The surface that the antibody covered on the target, a restriction alleviation protein of the Lar family, was made up of β-strands and adjoining loop residues, with aromatic side chains set among small and polar ones. The binder was an Fv fragment with a heavy and a light variable domain.

Target sequence: MKLPVCPDCGLPPEFHWKNYTFGSCSGSLKCPNEHYRVQHSYWAGGKNKARHALEQKWAEAVNKIEVKNG

Starting design: VH: EVQLQQSGAELVKPGASVKLSCTSSGFTIDDAMIQWVKQRPEEGLEWIGRIFTESGDTKYDPKFQGKATITVDTSSNTAYLQLNSLTSEDTALYYCTRLDLIDGTIKNYWGQGTLVTVSA VL: DIQMTQSPASLSASVGETVTITCRASGNIGDDLSWFQQKQGKSPQLLVYSASTLADGVPSRFSGSGSGTQYSLKINSLQPEDFGTYYCQHNKEVPYTFGGGTKLEIK

The two are predicted to dock like this:
């Protein structure tokens, strides 16, 4: 999936993944300058679904910003 | 409110198998972790295993490998624990417990327990 | 597999006192430790996860602390409803083993 770039700095967002207790996990998608960030929690083994959810959240967040600023 | 309702008490003979159920109400079971826990009379808690309901990924304590099988039927919001080749050491109270991830926090629910009695 | 050693095995205390229960892990489990309370004849209930995060609805007189291999559950201003058995459980990697339990009796 092609992700829109950060509307503030023009850089593509980057994934970050973290493991927590009980096999719970967190993913985030944010621009390198941290202007915008989205997050999704999931159970281990669910990373592909979490990636898709993050991509959707990022695209929605960017679209909301661009509509508001346009 | 989420509630876990477990199946009724079992009185079974050695060598038999039993399948215990744990039905969720409230939130659907489609993205949770379900654990099963054994408690023998006057003893502590013993972890049996867990299943991630979305992926079906299932892990057991080695002591229960081959003894226990954990499954889930998401269409009925029910998790199952099957115990094979029952012996008197399997006489215990069996709990299901559920963990949900909600807004970055863990919510935990417990069933009421199912007593399994293995008697000659 | 990581083993949990819980102490004391039993404890008597009066209402209003502060008590501390400890667990030691045989290997590093970071913050991956939970505490449960089981009242007589009832199902266990989660008190603390991630070593120090209080579960929803748990009174603030309960607190968890520790990291690495040493962990404590502290109960301030003990109430009559706090008696029962307390268990730690590590959640670092399967199997998620429990400690042996601490029976808290009110004097």
């Amino acid at each position: 999936m092609k992700l829109p770039v950060c509307p503030d700095c023009g850089l593509p967002p980057e994934f970050h993944w973290k493991n927590y207790t009980f096999g719970s996990c967190s993913g985030s998608l944010k621009c390198p300058n941290e202007h915008y960030r989205v997050q999704h929690s999931y159970w281990a083994g669910g990373k592909n679904k979490a990636r898709h959810a993050l991509e959707q959240k990022w695209a929605e967040a960017v679209n909301k910003i661009e509509v508001k600023n346009g | 409110e989420v509630q876990l309702q477990q199946s009724g008490a079992e009185l079974v003979k050695p060598g038999a198998s039993v399948k215990l159920s744990c039905t969720s109400s409230g939130f659907t079971i489609d993205d949770a972790m379900i654990q099963w826990v054994k408690q023998r009379p006057e003893e502590g808690l013993e972890w049996i295993g867990r299943i991630f309901t979305e992926s079906g990924d299932t892990k057991y304590d080695p002591k229960f490998q081959g003894k226990a099988t954990i499954t889930v039927d998401t269409s009925s919001n029910t998790a199952y624990l099957q115990l094979n080749s029952l012996t008197s050491e399997d006489t215990a109270l069996y709990y299901c417990t559920r963990l949900d991830l909600i807004d970055g926090t863990i919510k935990n629910y417990w069933g009421q327990g199912t007593l399994v009695t293995v008697s000659a | 597999d990581i083993q949990m050693t819980q102490s004391p095995a039993s404890l008597s205390a009066s209402v209003g006192e502060t008590v501390t229960i400890t667990c030691r892990a045989s290997g590093n489990i970071g913050d991956d430790l939970s505490w449960f309370q089981q009242k007589q004849g009832k199902s266990p209930q989660l008190l603390v996860y991630s070593a120090s995060t209080l579960a929803d609805g748990v009174p603030s007189r309960f607190s968890g602390s520790g990291s690495g291999t040493q962990y404590s559950l502290k109960i301030n201003s003990l109430q009559p409803e706090d008696f029962g058995t307390y268990y730690c459980q590590h959640n670092k990697e399967v199997p998620y083993t429990f400690g042996g339990g601490t029976k808290l009796e009110i004097k």

Residues were numbered sequentially along each chain, not by an antibody convention. All structures and effects on binding were computed, and none was measured. Each variant was compared with its parent, the best design up to that point.

At the outset, target Phe22 lay among heavy Met33 and Leu99 and light Ser34, Asn91 and Tyr96. Target Trp43 packed against heavy Met33, Phe52, Leu99 and Leu101, while light Asp32 hydrogen-bonded to target Thr21.

## Variant 1: light Tyr96→Phe

Light Tyr96→Phe gave a binder predicted to be on par with the parent. In CDR-L3, the tyrosine had packed against target Phe22 and hydrogen-bonded to its backbone. Phenylalanine, lacking the hydroxyl, kept only the packing. New contacts between heavy Asp31 and target Trp43 may have offset the lost bond. The mutation was not retained.

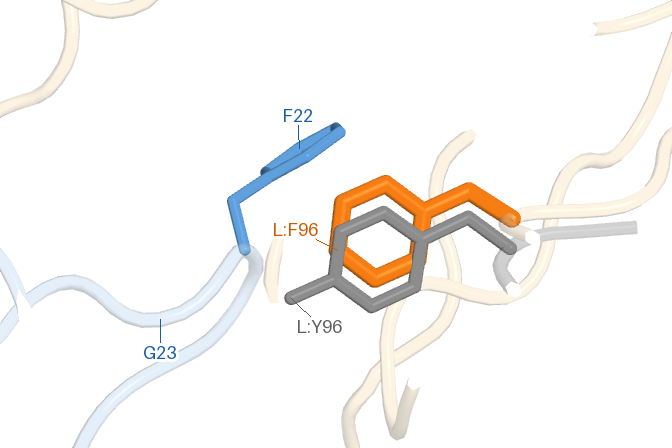
Light Tyr96→Phe beside target Phe22 and Gly23, with the old side chain in gray, the new one in orange and target residues in blue. In every panel, a dashed line is a polar contact in that particular model; only those that persist from model to model count as bonds in the text.

## Variant 2: heavy Ala32→Ser and Leu101→Asn

The variant carrying heavy Ala32→Ser and Leu101→Asn was predicted to gain affinity, and it became the parent. Position 32 in CDR-H1 only grazed target Trp43 with either side chain. In CDR-H3, Leu101 had packed against target Ser24, Ser41, Tyr42 and Trp43. Asparagine still packed against Ser24 and Trp43 and added hydrogen bonds to the backbone of target Cys25 and Tyr42. An amide can satisfy exposed strand backbone as leucine cannot, a plausible source of the gain, although neither mutation was tested alone.

Elsewhere, heavy Asp103 engaged target Ser26 and Gln39, and the backbone of heavy Asp31 bonded to target Trp43. Some contacts were lost, including the main-chain hydrogen bond between light Asn91 and target Phe22.

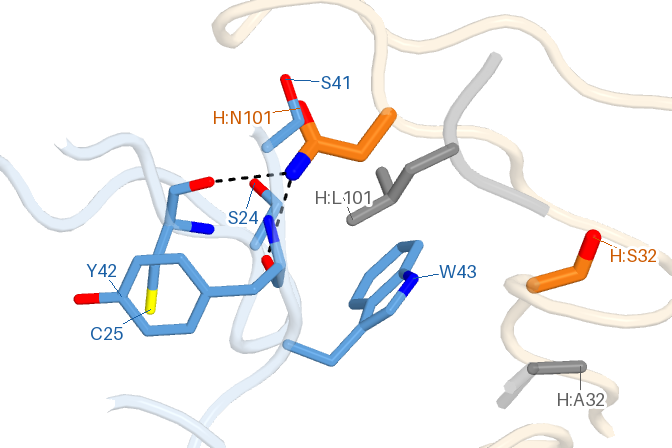
Heavy Leu101→Asn and Ala32→Ser with target Ser24, Cys25, Ser41, Tyr42 and Trp43.

## Variant 3: heavy Asp103→Tyr

When introduced into CDR-H3, heavy Asp103→Tyr had essentially no effect on predicted binding. Aspartate had hydrogen-bonded to target Ser26 and Gln39. Tyrosine gave up those bonds but lay along target Gln39, His40 and Ser41, preserving the backbone hydrogen bond to Ser41. Broader packing apparently made up for the polar contacts. The parent kept its aspartate.

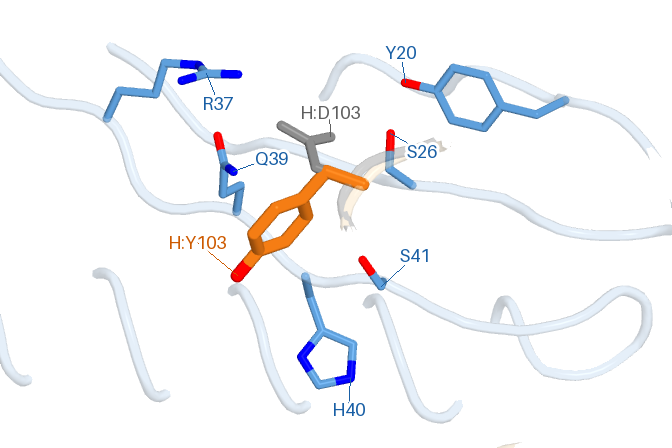
Heavy Asp103→Tyr with target Ser26, Arg37, Gln39, His40 and Ser41.

## Variant 4: heavy Phe52→Met

With heavy Phe52→Met in place, the binder was expected to bind far worse, and the mutation was discarded. The CDR-H2 phenylalanine had packed against target Trp43 and Ala44, whereas the methionine variant could not be placed on the target with confidence. Methionine is also hydrophobic, so the flat, rigid ring was probably what suited this patch.

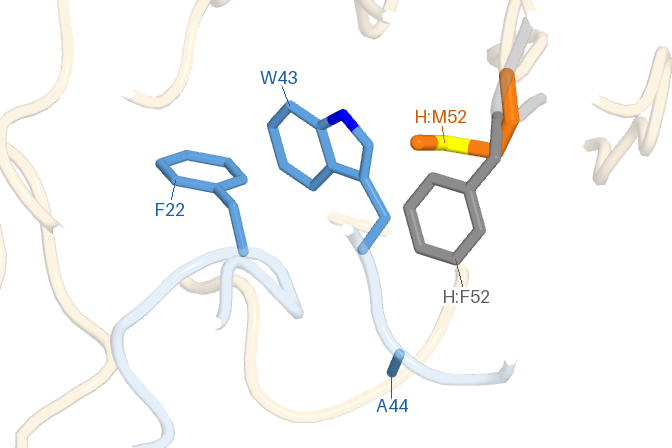
Heavy Phe52→Met with target Phe22, Trp43 and Ala44.

## Variant 5: heavy Ser32→Asp

Predicted binding was reduced after heavy Ser32→Asp, and serine stayed. Both residues made only marginal contact with target Trp43, so the contacts did not explain the decline. A charge may have been poorly accommodated at this point in CDR-H1.

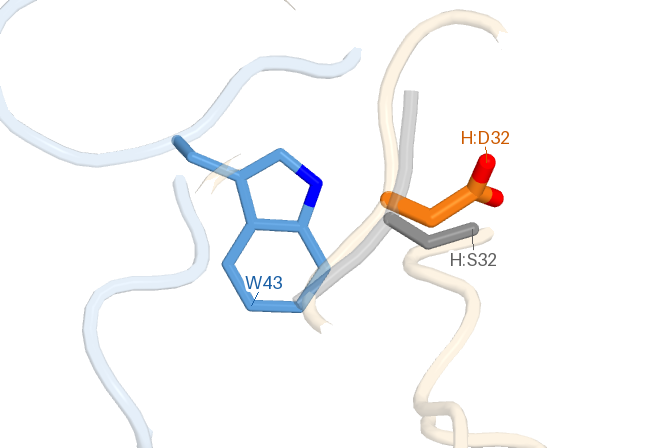
Heavy Ser32→Asp near target Trp43.

## Variant 6: heavy Gly104→Lys

Heavy Gly104→Lys was a large predicted setback and was dropped. The glycine in CDR-H3 had just brushed target Tyr20, and with lysine no reliable binding orientation emerged. Glycine needs little room and adopts backbone angles unfavorable to other residues, and the loop may have relied on either property.

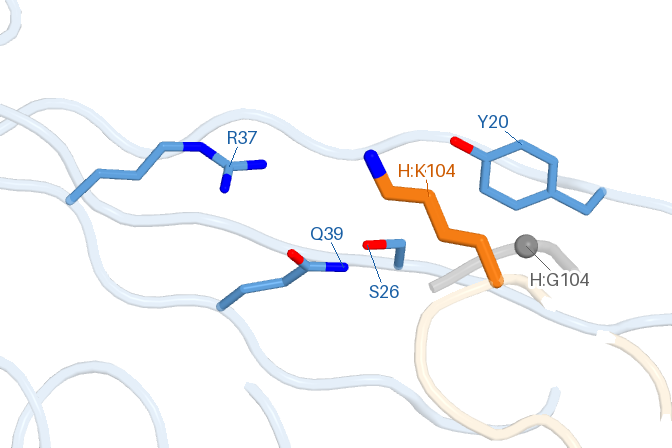
Heavy Gly104→Lys with target Tyr20, Ser26, Arg37 and Gln39.

## Variant 7: light Ser50→Tyr

Light Ser50→Tyr gave what was computed to be a far poorer binder than the parent, and was rejected. The CDR-L2 serine had sat at the limit of contact with target Thr21. The tyrosine complex was too uncertain to interpret, though a bulky ring could have crowded that strand.

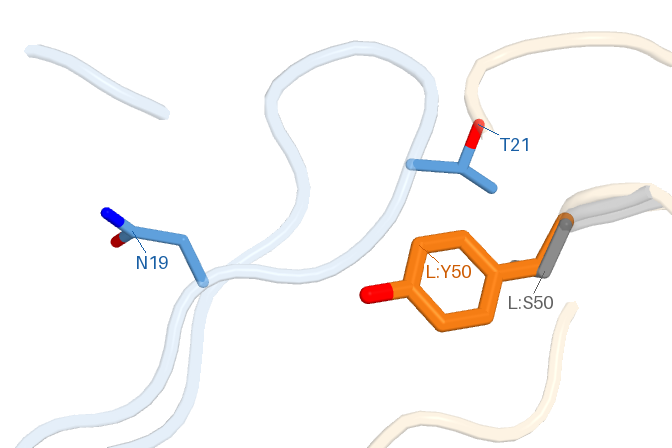
Light Ser50→Tyr with target Asn19 and Thr21.

## Variant 8: heavy Glu54→Arg

The heavy Glu54→Arg variant was predicted to lose much of its affinity and was set aside. In the parent, this CDR-H2 glutamate packed against target Lys49 and formed a salt bridge with it. Arginine made no persistent contact with the target. Reversing the charge probably turned an attraction into a repulsion.

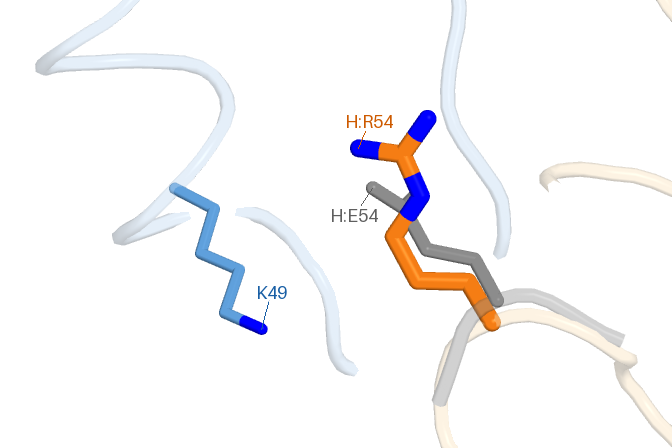
Heavy Glu54→Arg near target Lys49.

## Variant 9: light Ser50→Asp

When introduced into the parent, light Ser50→Asp severely impaired modelled binding and was not kept. Serine's faint contact with target Thr21 again gave way to an unresolved complex. Aspartate is much smaller than tyrosine, so ring bulk could not account for both results. The position seemed to favor a very small, uncharged residue.

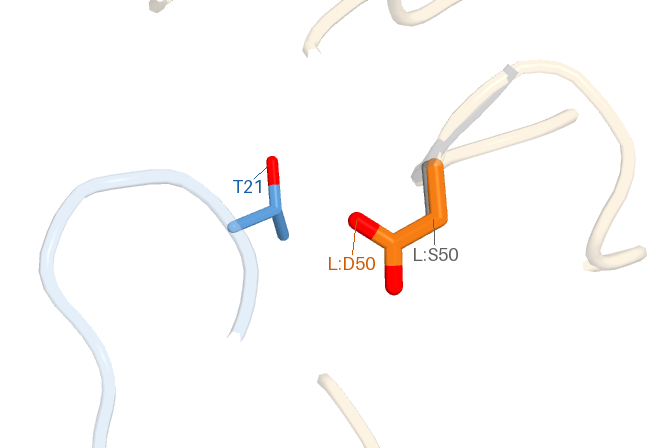
Light Ser50→Asp near target Thr21.

## Variant 10: light Ser34→Gly

With light Ser34→Gly in place, the binder was expected to bind much worse, so serine remained. This CDR-L1 residue had packed against target Phe22, and the glycine variant had no dependable position on the target. Removing even a small side chain may have left a gap beside the ring or loosened the surrounding backbone.

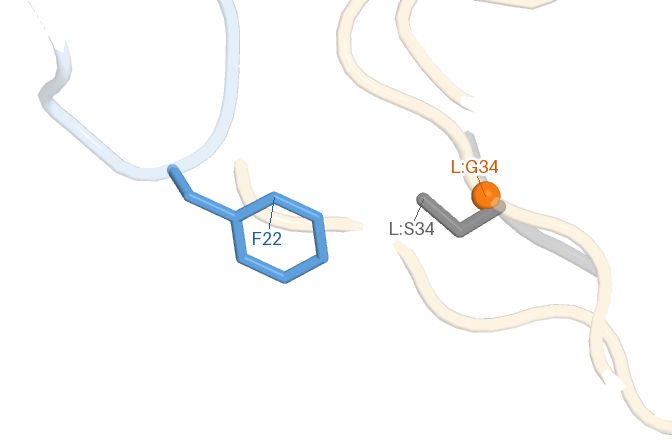
Light Ser34→Gly beside target Phe22.

## Variant 11: heavy Gly104→Pro

Predicted binding fell after heavy Gly104→Pro, though less than with lysine, and glycine was kept. Proline lost the glancing contact with target Tyr20, and neighboring heavy Asp103 lost its packing on target Gln39 and its backbone bond to target Ser41. Heavy Phe52 also left target Ala44. Added contacts with target Trp43 and Ser41 did not compensate. Together, the two substitutions suggested that CDR-H3 needed glycine's compactness or conformational freedom here.

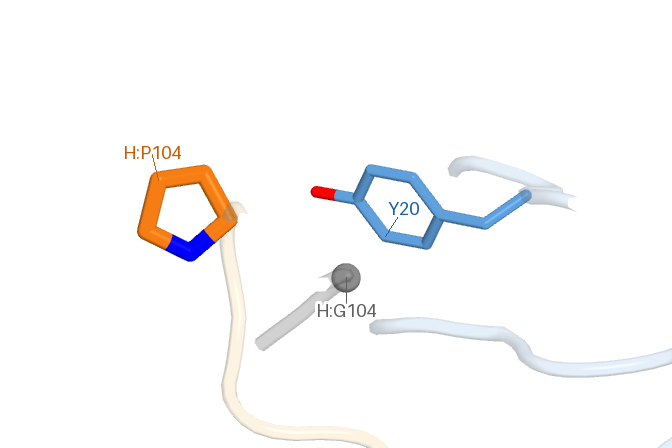
Heavy Gly104→Pro near target Tyr20.

## Variant 12: heavy Ile106→Tyr

Heavy Ile106→Tyr amounted to a major predicted setback and went no further. The CDR-H3 isoleucine had packed against target Thr21, but no credible arrangement of the complex was found with tyrosine. The larger, rigid side chain was plausibly too much for the available space.

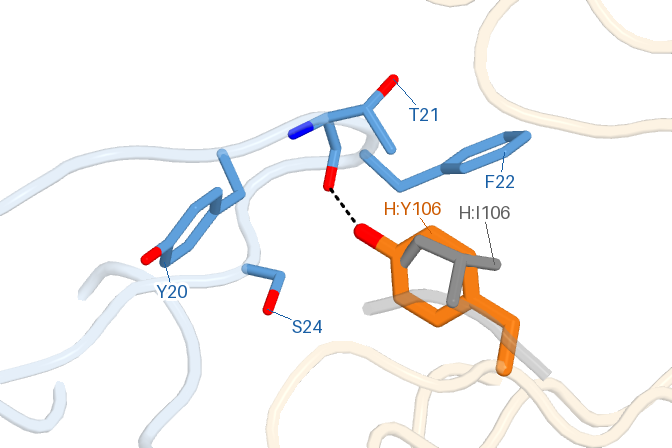
Heavy Ile106→Tyr with target Tyr20, Thr21, Phe22 and Ser24.

## Variant 13: heavy Glu54→Pro

Heavy Glu54→Pro gave a binder predicted to be poorer than the parent, and was not adopted. Proline packed against target Trp43 but could not replace the salt bridge to target Lys49. Heavy Asn101 also lost its bond to target Tyr42, and heavy Asp103 its bond to target Ser26. The milder penalty than with arginine was consistent with removing an attraction without introducing a repulsion.

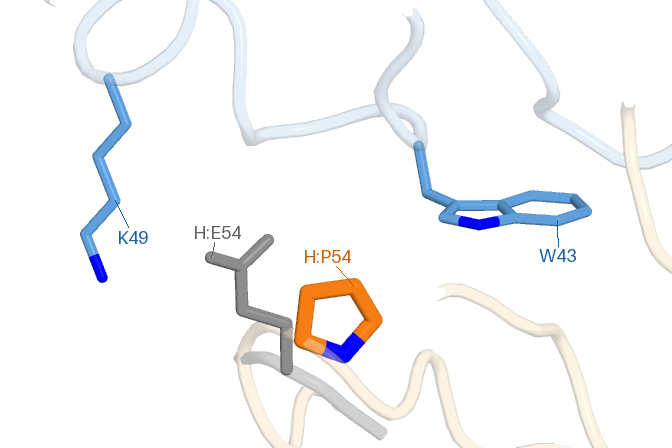
Heavy Glu54→Pro with target Trp43 and Lys49.

## Variant 14: light Tyr96→Phe

The light Tyr96→Phe variant, now made in the background of heavy Ser32 and Asn101, was predicted to gain affinity and became the parent. Here the tyrosine had packed against target Phe22 without hydrogen-bonding to it, and phenylalanine preserved that packing. Light Asn91 exchanged its bond to the Phe22 backbone for a main-chain pairing, and light Asp32 regained packing on target Thr21. Light Gln89 and heavy Phe52 lost contact with target Phe22 and Ala44, respectively. The contrast with the first variant suggested that removing the hydroxyl helped once it no longer had a partner on the target.

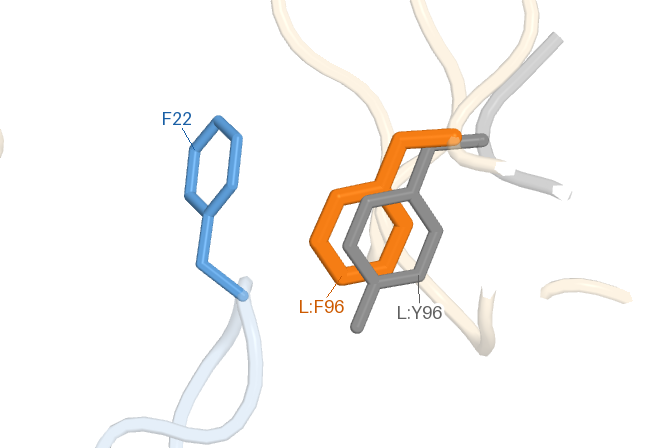
Light Tyr96→Phe beside target Phe22.

## Variant 15: light Tyr49→Thr

When introduced into the framework, light Tyr49→Thr left predicted binding about the same. Tyrosine had packed against target Thr21, which the shorter threonine did not consistently reach, while light Gln89 regained contact with target Phe22. The tyrosine contact thus appeared dispensable, but the mutation offered no advantage and was not carried forward.

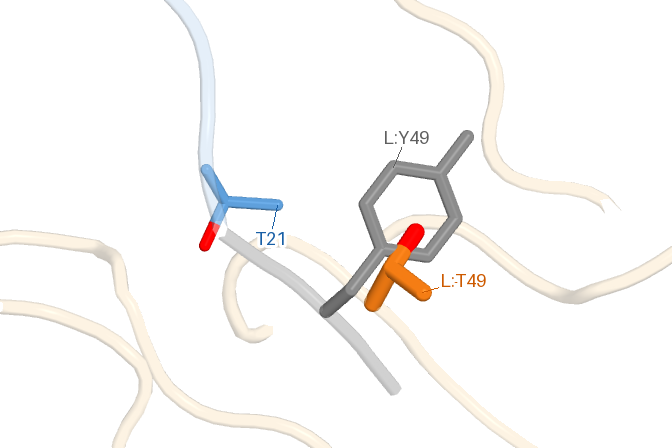
Light Tyr49→Thr near target Thr21.

## Variant 16: heavy Ile106→Leu

With heavy Ile106→Leu in place, the binder was expected to bind better, and it replaced the parent. Isoleucine had by now only skimmed target Thr21 and Ser24, whereas leucine packed against target Phe22. Heavy Leu99 regained target Trp43 and light Gln89 regained target Phe22, although light Tyr49 stopped packing on target Thr21. Leucine branches farther from the backbone than isoleucine, which probably let it reach the ring without the bulk of tyrosine.

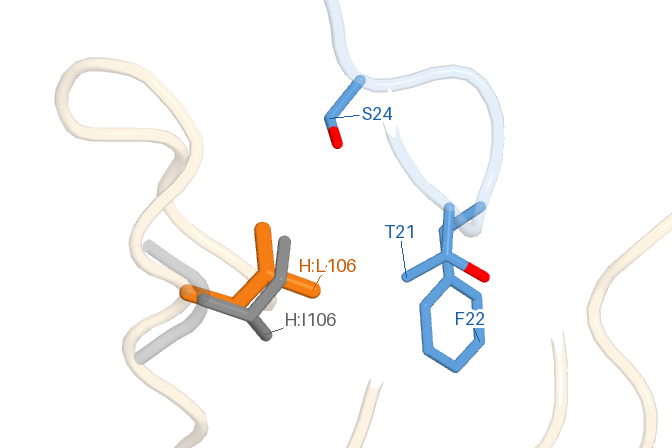
Heavy Ile106→Leu with target Thr21, Phe22 and Ser24.

## Variant 17: heavy Ser32→Gly and light Leu33→Trp

Predicted binding was reduced after heavy Ser32→Gly with light Leu33→Trp, and neither was retained. Heavy position 32 remained at the fringe of target Trp43, while the CDR-L1 tryptophan lost leucine's slight contact with target Thr21. Light Asn91 gained a hydrogen bond to Thr21 but lost its main-chain pairing with target Phe22, and light Asp32 stopped packing on Thr21. The large tryptophan may have displaced the light-chain loops, but the two mutations were not separated.

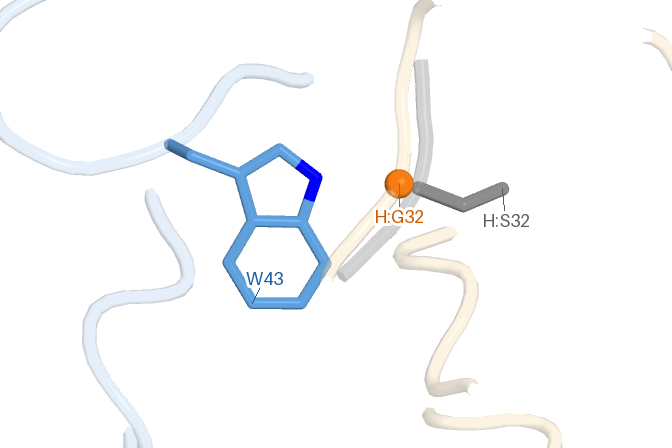
Heavy Ser32→Gly near target Trp43.

## Variant 18: heavy Ile102→Ser and light Tyr49→Thr

Heavy Ile102→Ser with light Tyr49→Thr was a predicted setback, and the parent stood. Before and after mutation, these positions had only tenuous contact with target Ser41 and Thr21, respectively. Light Asn91 again traded its main-chain pairing with target Phe22 for a bond to Thr21, and light Asp32 lost both its hydrogen bond and its packing there. The earlier neutrality of Tyr49→Thr cast suspicion on the CDR-H3 mutation, but that result came from a different parent and did not settle the cause.

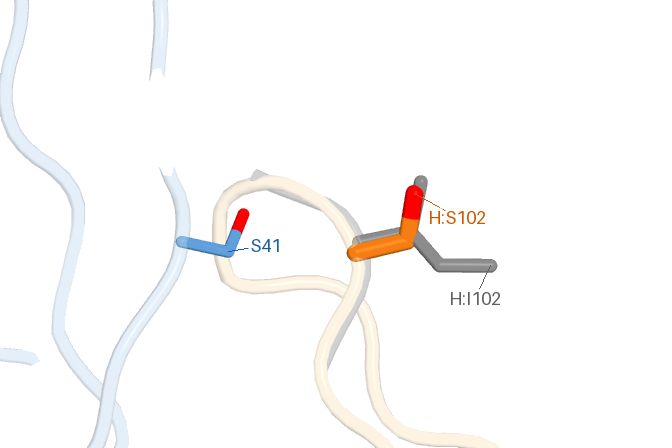
Heavy Ile102→Ser near target Ser41.

## The final design and the target's preferences

The best design was variant 16, which carried heavy Ala32→Ser, Leu101→Asn and Ile106→Leu together with light Tyr96→Phe. It was predicted to bind far better than the starting design, with moderate confidence in the modelled interface.

Final design: VH: EVQLQQSGAELVKPGASVKLSCTSSGFTIDDSMIQWVKQRPEEGLEWIGRIFTESGDTKYDPKFQGKATITVDTSSNTAYLQLNSLTSEDTALYYCTRLDNIDGTLKNYWGQGTLVTVSA VL: DIQMTQSPASLSASVGETVTITCRASGNIGDDLSWFQQKQGKSPQLLVYSASTLADGVPSRFSGSGSGTQYSLKINSLQPEDFGTYYCQHNKEVPFTFGGGTKLEIK

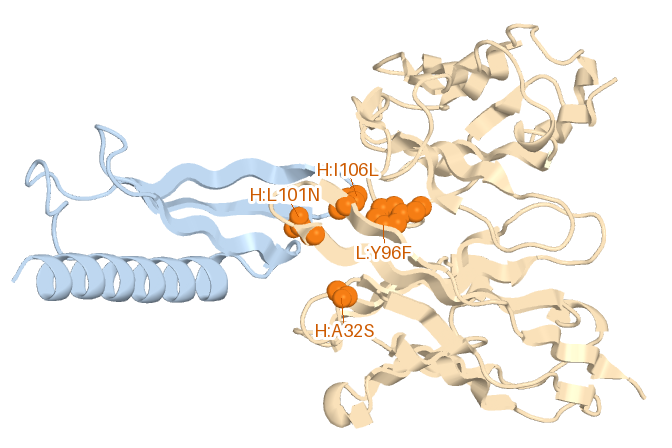
The whole final complex, with the target in pale blue, the binder in pale orange and side chains that differ from the start as orange spheres.

The predictions favored a close enclosure of two target aromatics. Target Phe22 was surrounded by heavy Met33, Leu99 and Leu106 and by light Ser34, Gln89, Asn91 and Phe96. Leucine was the best fit tried at heavy 106, and phenylalanine was preferred at light 96 once the tyrosine hydroxyl was unpaired. Target Trp43 lay against heavy Met33, Leu99 and Phe52, with an aromatic ring favored at the last position.

Along the strands, the models favored hydrogen-bonding partners. Heavy Asn101, introduced together with Ser32, bonded to the backbone of target Cys25 and Tyr42. Heavy Asp103 bonded to target Ser26, Gln39 and Ser41 and formed a salt bridge with target Arg37, although tyrosine had served about as well. Light Asp32 held target Thr21, and light Asn91 paired with the main chain of target Phe22. Glutamate was preferred at heavy 54, even though its contact with target Lys49 did not persist in the final model.

The predictions argued against a positive charge or proline at heavy 54, aspartate at heavy 32, methionine at heavy 52, tyrosine at heavy 106 and removal of the side chain at light 34. They also favored keeping glycine at heavy 104 and serine at light 50, small residues that scarcely touched the target yet tolerated none of the replacements tried.